The target is bacterial lipopolysaccharide heptosyltransferase 1, or a portion of it: MKICLVKTSSMGDIIHTLPALTDALNVLPNLQVDWVVEENFSEIPKWHSAVNRVIPIALRRWRKFPFSVKNRNEWKIYRTLLQKNAMMR

The starting design is an 89-residue minibinder: DEIIKPIQEYPDGTKAVVEFKDDKPIKLDLFDKNGNLIADFPFEYKNGSDPPIYVEYEYDDNKEYKSVFEKLKKKHKLPFKIVIKKSKQ

The site spans a target helix carrying P19, A20, D23 and A24, strands bearing I3, C4, V6 and I55, and another helical stretch around L59 and W62. All structures and binding effects here are computed, so however plausible they look, none has been measured. Each variant makes two swaps in the current lead, the best binder so far.

## Variant 1: Y54G and E56I

What happens when Y54 and E56, binder strand residues with no steady target contact, become glycine and isoleucine? Predicted binding is stronger, and both swaps carry forward. I56 rests against target I3, while binder V55 and Y57 gain backbone hydrogen bonds to target V6 and C4. Losing the bulky tyrosine may let the strands pair, though neither swap is tested alone.

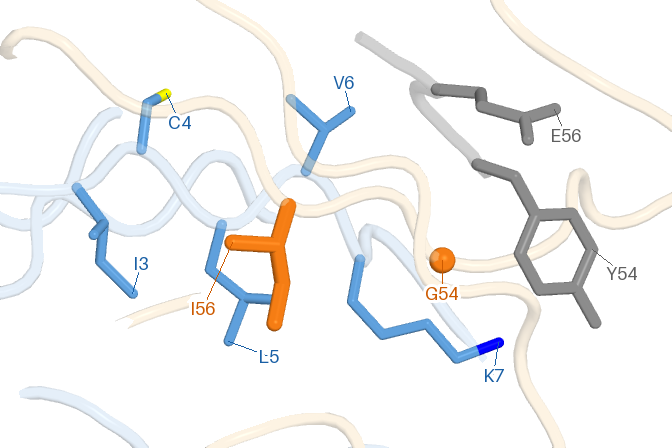
Y54G and E56I beside target I3 to K7, with old side chains gray, new ones orange and target residues blue. Here and below, any dashes link polar atoms that lie close in one sampled model; the description keeps to bonds found in a majority of the models.

## Variant 2: D23Y and Y57S

Binder D23 bonds through its backbone to target R63, and binder Y57 pairs with target C4 while touching V6. Do D23Y and Y57S matter? The ranking hardly moves, so the current lead stays. Y23 adds contact with target P66 and S57 loses V6, but both backbone bonds survive, which may explain the tie.

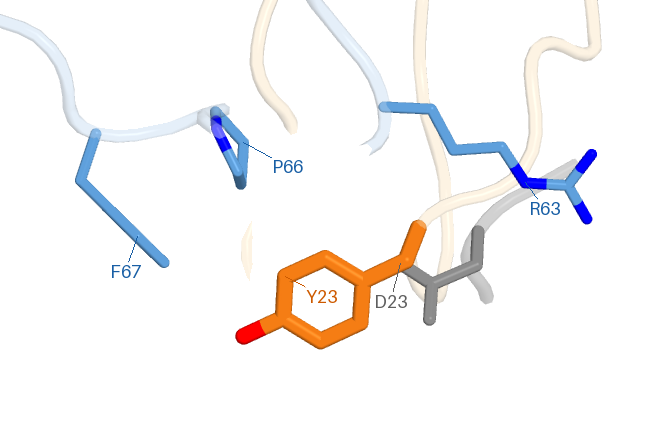
D23Y near target R63, P66 and F67.

## Variant 3: L72D and L78Y

How do L72D and L78Y fare, when the first leucine lies against target D23 and A24 and the second grazes H16, T17 and A20? The variant ranks lower. Y78 reaches target P19, but D72 has no steady partner. A negative charge probably sits poorly beside the target's D23.

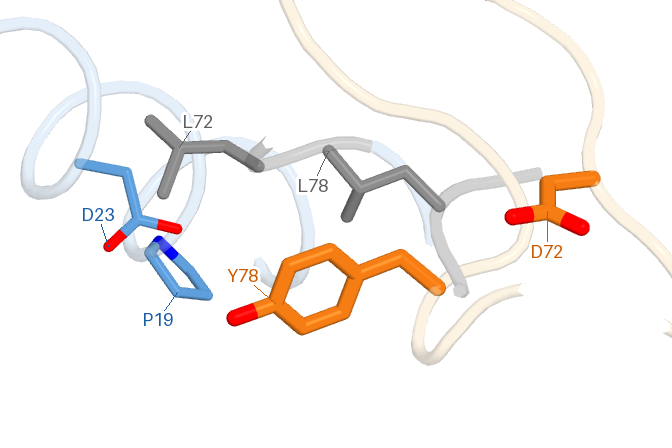
L72D and L78Y with target P19 and D23.

## Variant 4: G35W and V55L

Binder G35 and V55 make backbone hydrogen bonds to target N85 and V6, respectively. What does the extra bulk of G35W and V55L do? Predicted affinity is essentially unchanged. W35 loses its contact, while L55 keeps the strand pairing, which does not directly involve the side chain.

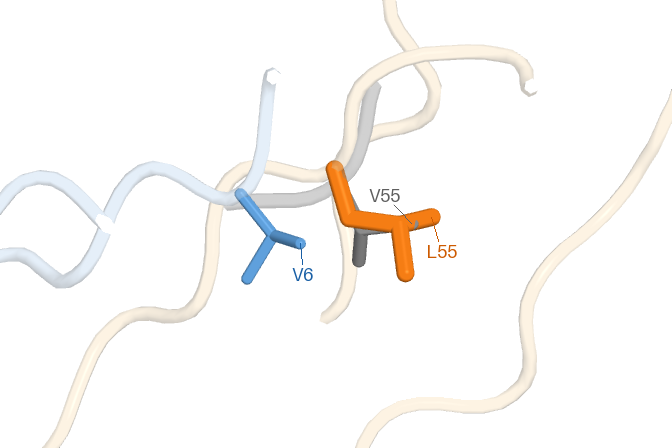
V55L next to target V6.

## Variant 5: P51D and P52E

In a binder loop, P51 touches target S9 and P52 brushes K7 and T8. What if both turn acidic? Predicted affinity increases sharply, making this the current lead. D51 has no steady contact here, but E52 hydrogen-bonds to target T8 and S9 and, through its backbone, to K7. Proline has neither a backbone NH nor a polar side chain, so the new loop plausibly suits this polar patch better.

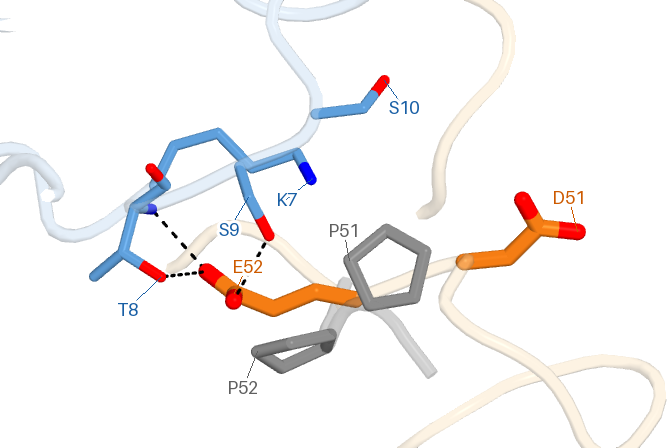
P51D and P52E beside target K7, T8, S9 and S10.

## Variant 6: I38Y and L78G

Binder I38 contacts target C4, and binder L78 now leans on target H16. What comes of I38Y with L78G? Predicted binding is much weaker. Y38 trades C4 for a hydrogen bond to target R53, and G78 loses touch with the target. Lost hydrophobic packing at either position could be responsible.

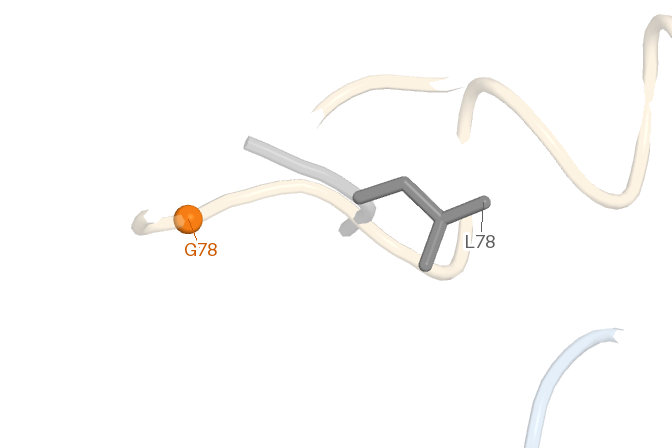
L78G, with no target residue close enough to draw.

## Variant 7: Y10M and F80D

Binder Y10 covers target I55 and P56 and bonds to the P56 backbone, while binder F80 lies against target K7 and D13. Can methionine and aspartate stand in? This variant ranks far lower. M10 retains only I55. D80 forms a salt bridge with K7 but sits near the like-charged D13, and that repulsion, plus the loss of two rings, likely outweighs the gain.

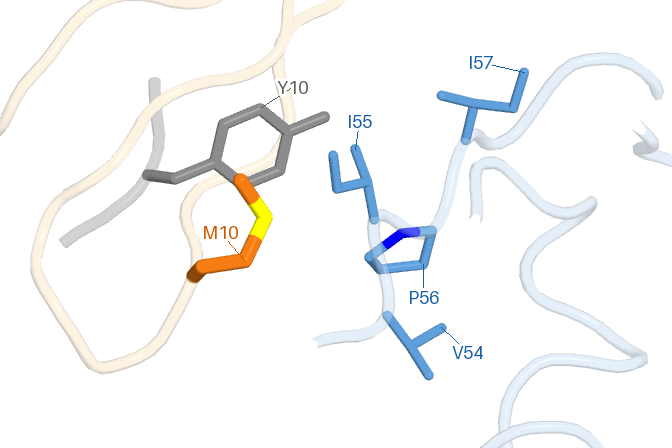
Y10M by target V54, I55, P56 and I57.

## Variant 8: E58I and E64I

Binder E58 skims target K2 and I3, and binder E64 meets target L28. How does isoleucine do at both positions? The pair is predicted to boost binding and joins the current lead. I58 and I64 only graze target I3 and L28, so their own contacts explain little. Nearby, binder Y57, Y65 and V68 gain packing against target C4, L31 and V27, perhaps helped by having less charge beside this hydrophobic patch.

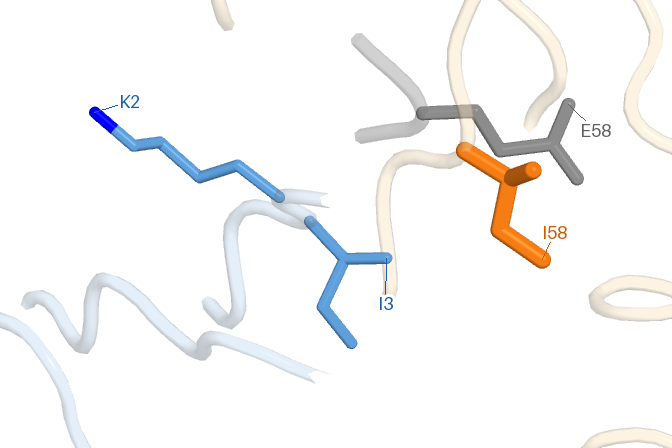
E58I near target K2 and I3.

## Variant 9: L30Y and K75M

What do L30Y and K75M do, given that L30 rests on target I55 and K75 forms a salt bridge with target D23? They are predicted to weaken binding. Y30 keeps I55 and adds a hydrogen bond to target R53, whereas M75 scarcely reaches D23. The lost salt bridge is a likely cost, though the larger ring may contribute.

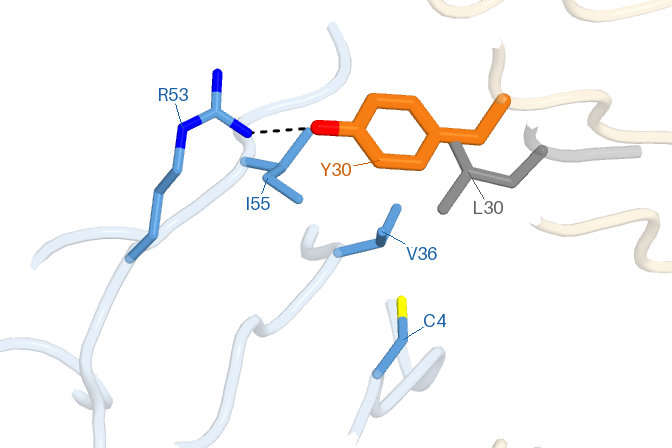
L30Y among target C4, V36, R53 and I55.

## Variant 10: K5H and L78V

Binder K5 has no steady contact at this stage, and binder L78 lightly touches target H16, T17 and A20. Do K5H and L78V shift the balance? Predicted binding stays about level. H5 meets target W75 and Y78, and V78 still brushes H16 and T17, suggesting that a smaller aliphatic residue is acceptable there.

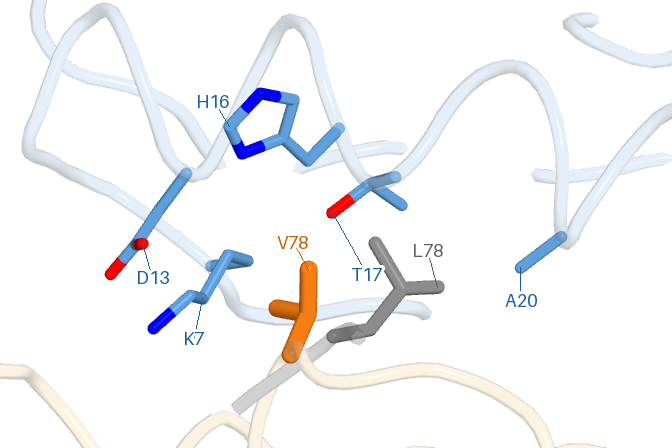
L78V with target K7, D13, H16, T17 and A20.

## Variant 11: L72F and L78Y

Binder L72 sits on target D23 and A24, with L78 at the edge of H16, T17 and A20. What if they become phenylalanine and tyrosine? Predicted affinity decreases steeply, and the binder shifts position. Y78 lies along target H16, P19 and A20 and hydrogen-bonds to P19 and D23, yet F72 has no steady contact. The rings may be too large for this helix face. As in variant 3, losing L72 cannot be separated from adding Y78.

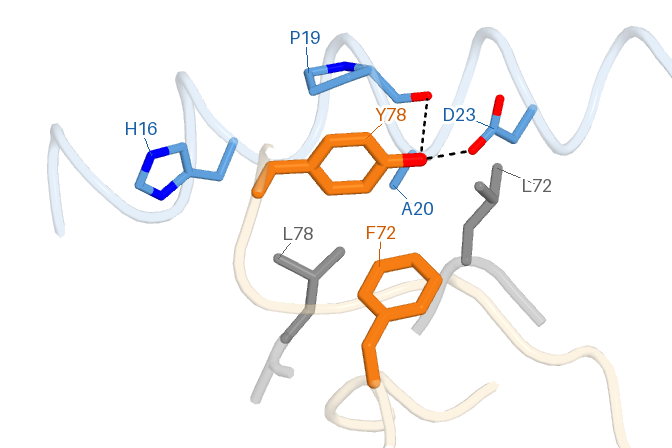
L72F and L78Y by target H16, P19, A20 and D23.

## Variant 12: I4N and Y10W

Binder I4 currently lacks a steady partner, while Y10 holds target I55 and P56. Where do I4N and Y10W land? They rank alongside the current lead. N4 stays unengaged, and W10 covers both target residues without the hydrogen bond to P56. Aromatic packing may therefore matter more here than the hydroxyl.

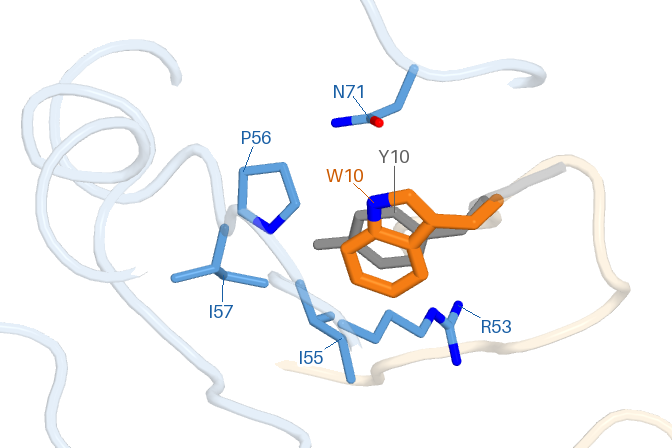
Y10W near target R53, I55, P56 and I57.

## Variant 13: F20L and H76Y

Binder F20 touches target W62 and R63, and binder H76 contacts target P19 and A20 while hydrogen-bonding to D23. What follows from F20L and H76Y? Predicted affinity holds roughly steady. L20 keeps W62, and Y76 preserves the histidine's packing and hydrogen bond, so each seems to do enough of the old job.

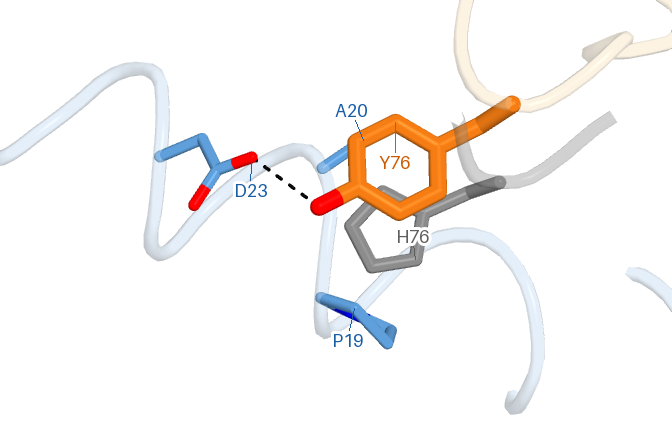
H76Y against target P19, A20 and D23.

## Variant 14: G54D and P79R

Binder G54 just reaches target V6 and K7, and binder P79 skirts target K7 and D13. How do the charges of G54D and P79R play out? They are predicted to diminish binding. D54 and R79 form salt bridges with K7 and D13, respectively, but the pose moves and binder Q8 and V18 lose target I57. Position 54 may have little room for a side chain, which would also fit variant 1.

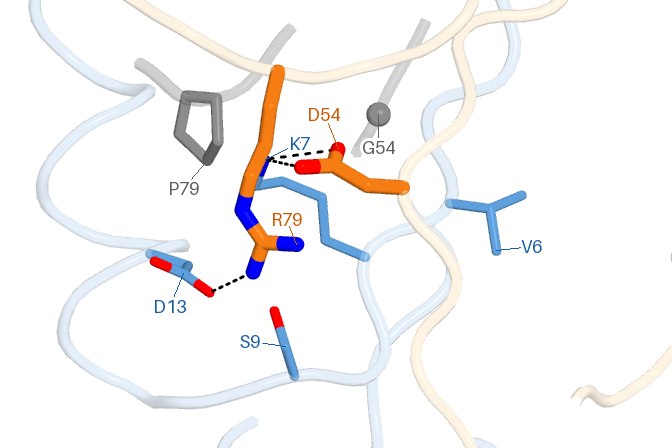
G54D and P79R with target V6, K7, S9 and D13.

## Variant 15: I3N and I7K

Binder I3 makes no steady contact, and binder I7 only grazes target E74. Do the polar swaps I3N and I7K register? Predicted binding is much the same. N3 remains free of the target, and the new lysine lies against target Y78. Both positions appear peripheral.

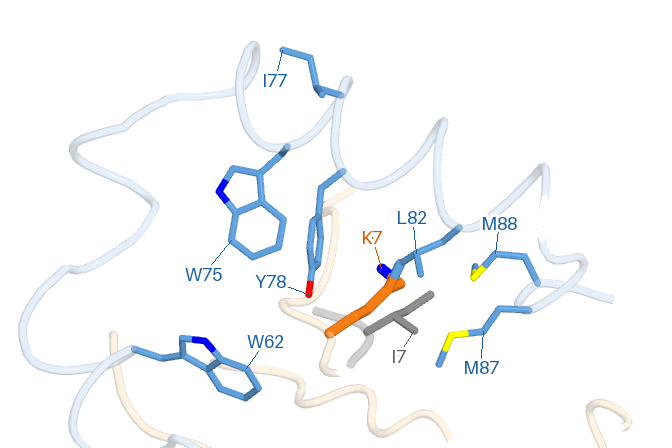
I7K near target W62, W75, I77 and Y78.

## Variant 16: E52D and V55I

Binder E52 hydrogen-bonds to target K7 and T8, and binder V55 pairs with target V6. What about E52D and V55I? The result is a near tie in rank. The isoleucine keeps the pairing, while D52 retains its bonds and adds a salt bridge to K7 and a bond to the target's S9 backbone. Either acid seems to serve.

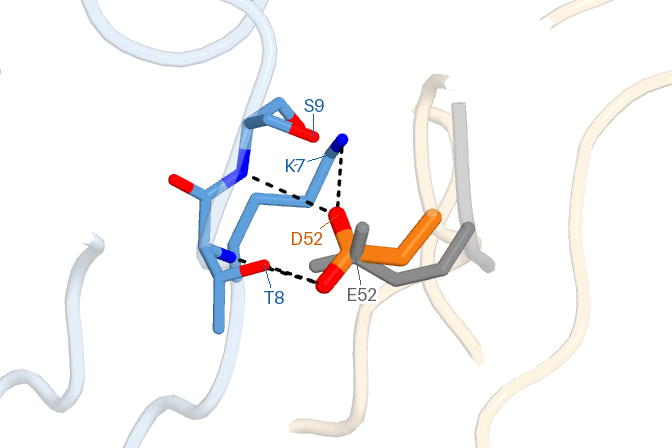
E52D beside target K7, T8 and S9.

## Variant 17: L28Q and L30P

On one binder strand, L28 meets target I57 and L30 meets target I55. What happens with L28Q and L30P? Predicted binding is far weaker, and the pose changes. Q28 merely brushes target L59, P30 has no steady contact, and binder Y10 loses I55. Hydrophobic cover is gone, and proline probably distorts the strand too.

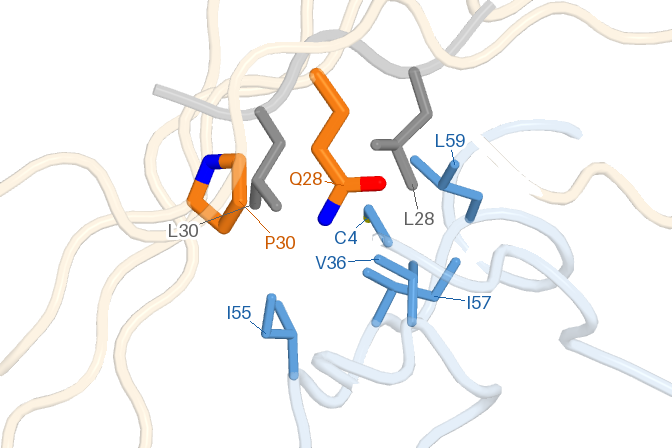
L28Q and L30P among target C4, V36, I55, I57 and L59.

## The best design

Variant 8 ranks highest overall, far above the start, with a confidently predicted interface. It carries P51D, P52E, Y54G, E56I, E58I and E64I.

Its sequence is: DEIIKPIQEYPDGTKAVVEFKDDKPIKLDLFDKNGNLIADFPFEYKNGSDDEIGVIYIYDDNKIYKSVFEKLKKKHKLPFKIVIKKSKQ

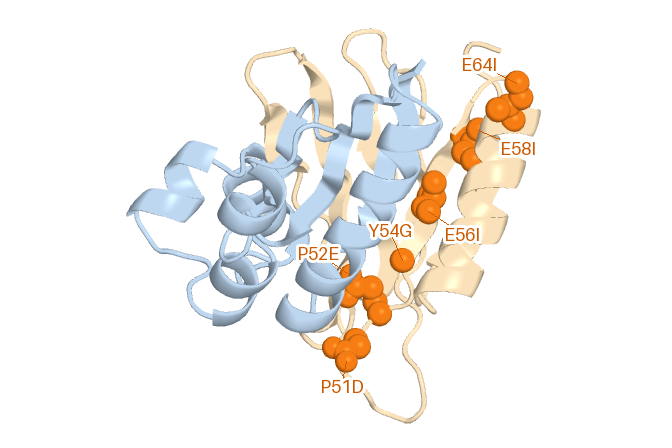
The final complex, with the target pale blue, the binder pale orange and side chains that differ from the start as orange spheres.

## What this target wants

The predictions favor a binder strand that pairs with target V6 and C4 through the backbones of positions 55 and 57, with glycine at 54 and isoleucine in place of glutamate at 56, 58 and nearby 64. The largest gain comes from replacing the prolines at 51 and 52, leaving an acidic residue at 52 to hydrogen-bond with target K7 and T8.

Along the target's helix, the favored binder has leucine at 72, a positive charge at 75 facing target D23, a hydrogen-bonding ring at 76 and a modest aliphatic residue at 78. Elsewhere it has aromatic rings at 10 and 80, and leucines at 28 and 30 over target I57 and I55.

Because the swaps come in pairs, these individual preferences are inferences. The predictions argue against proline at binder position 30, acids at 72 or 80, and glycine or tyrosine at 78. They also disfavor giving up hydrophobic packing or a settled pose for an extra hydrogen bond or salt bridge.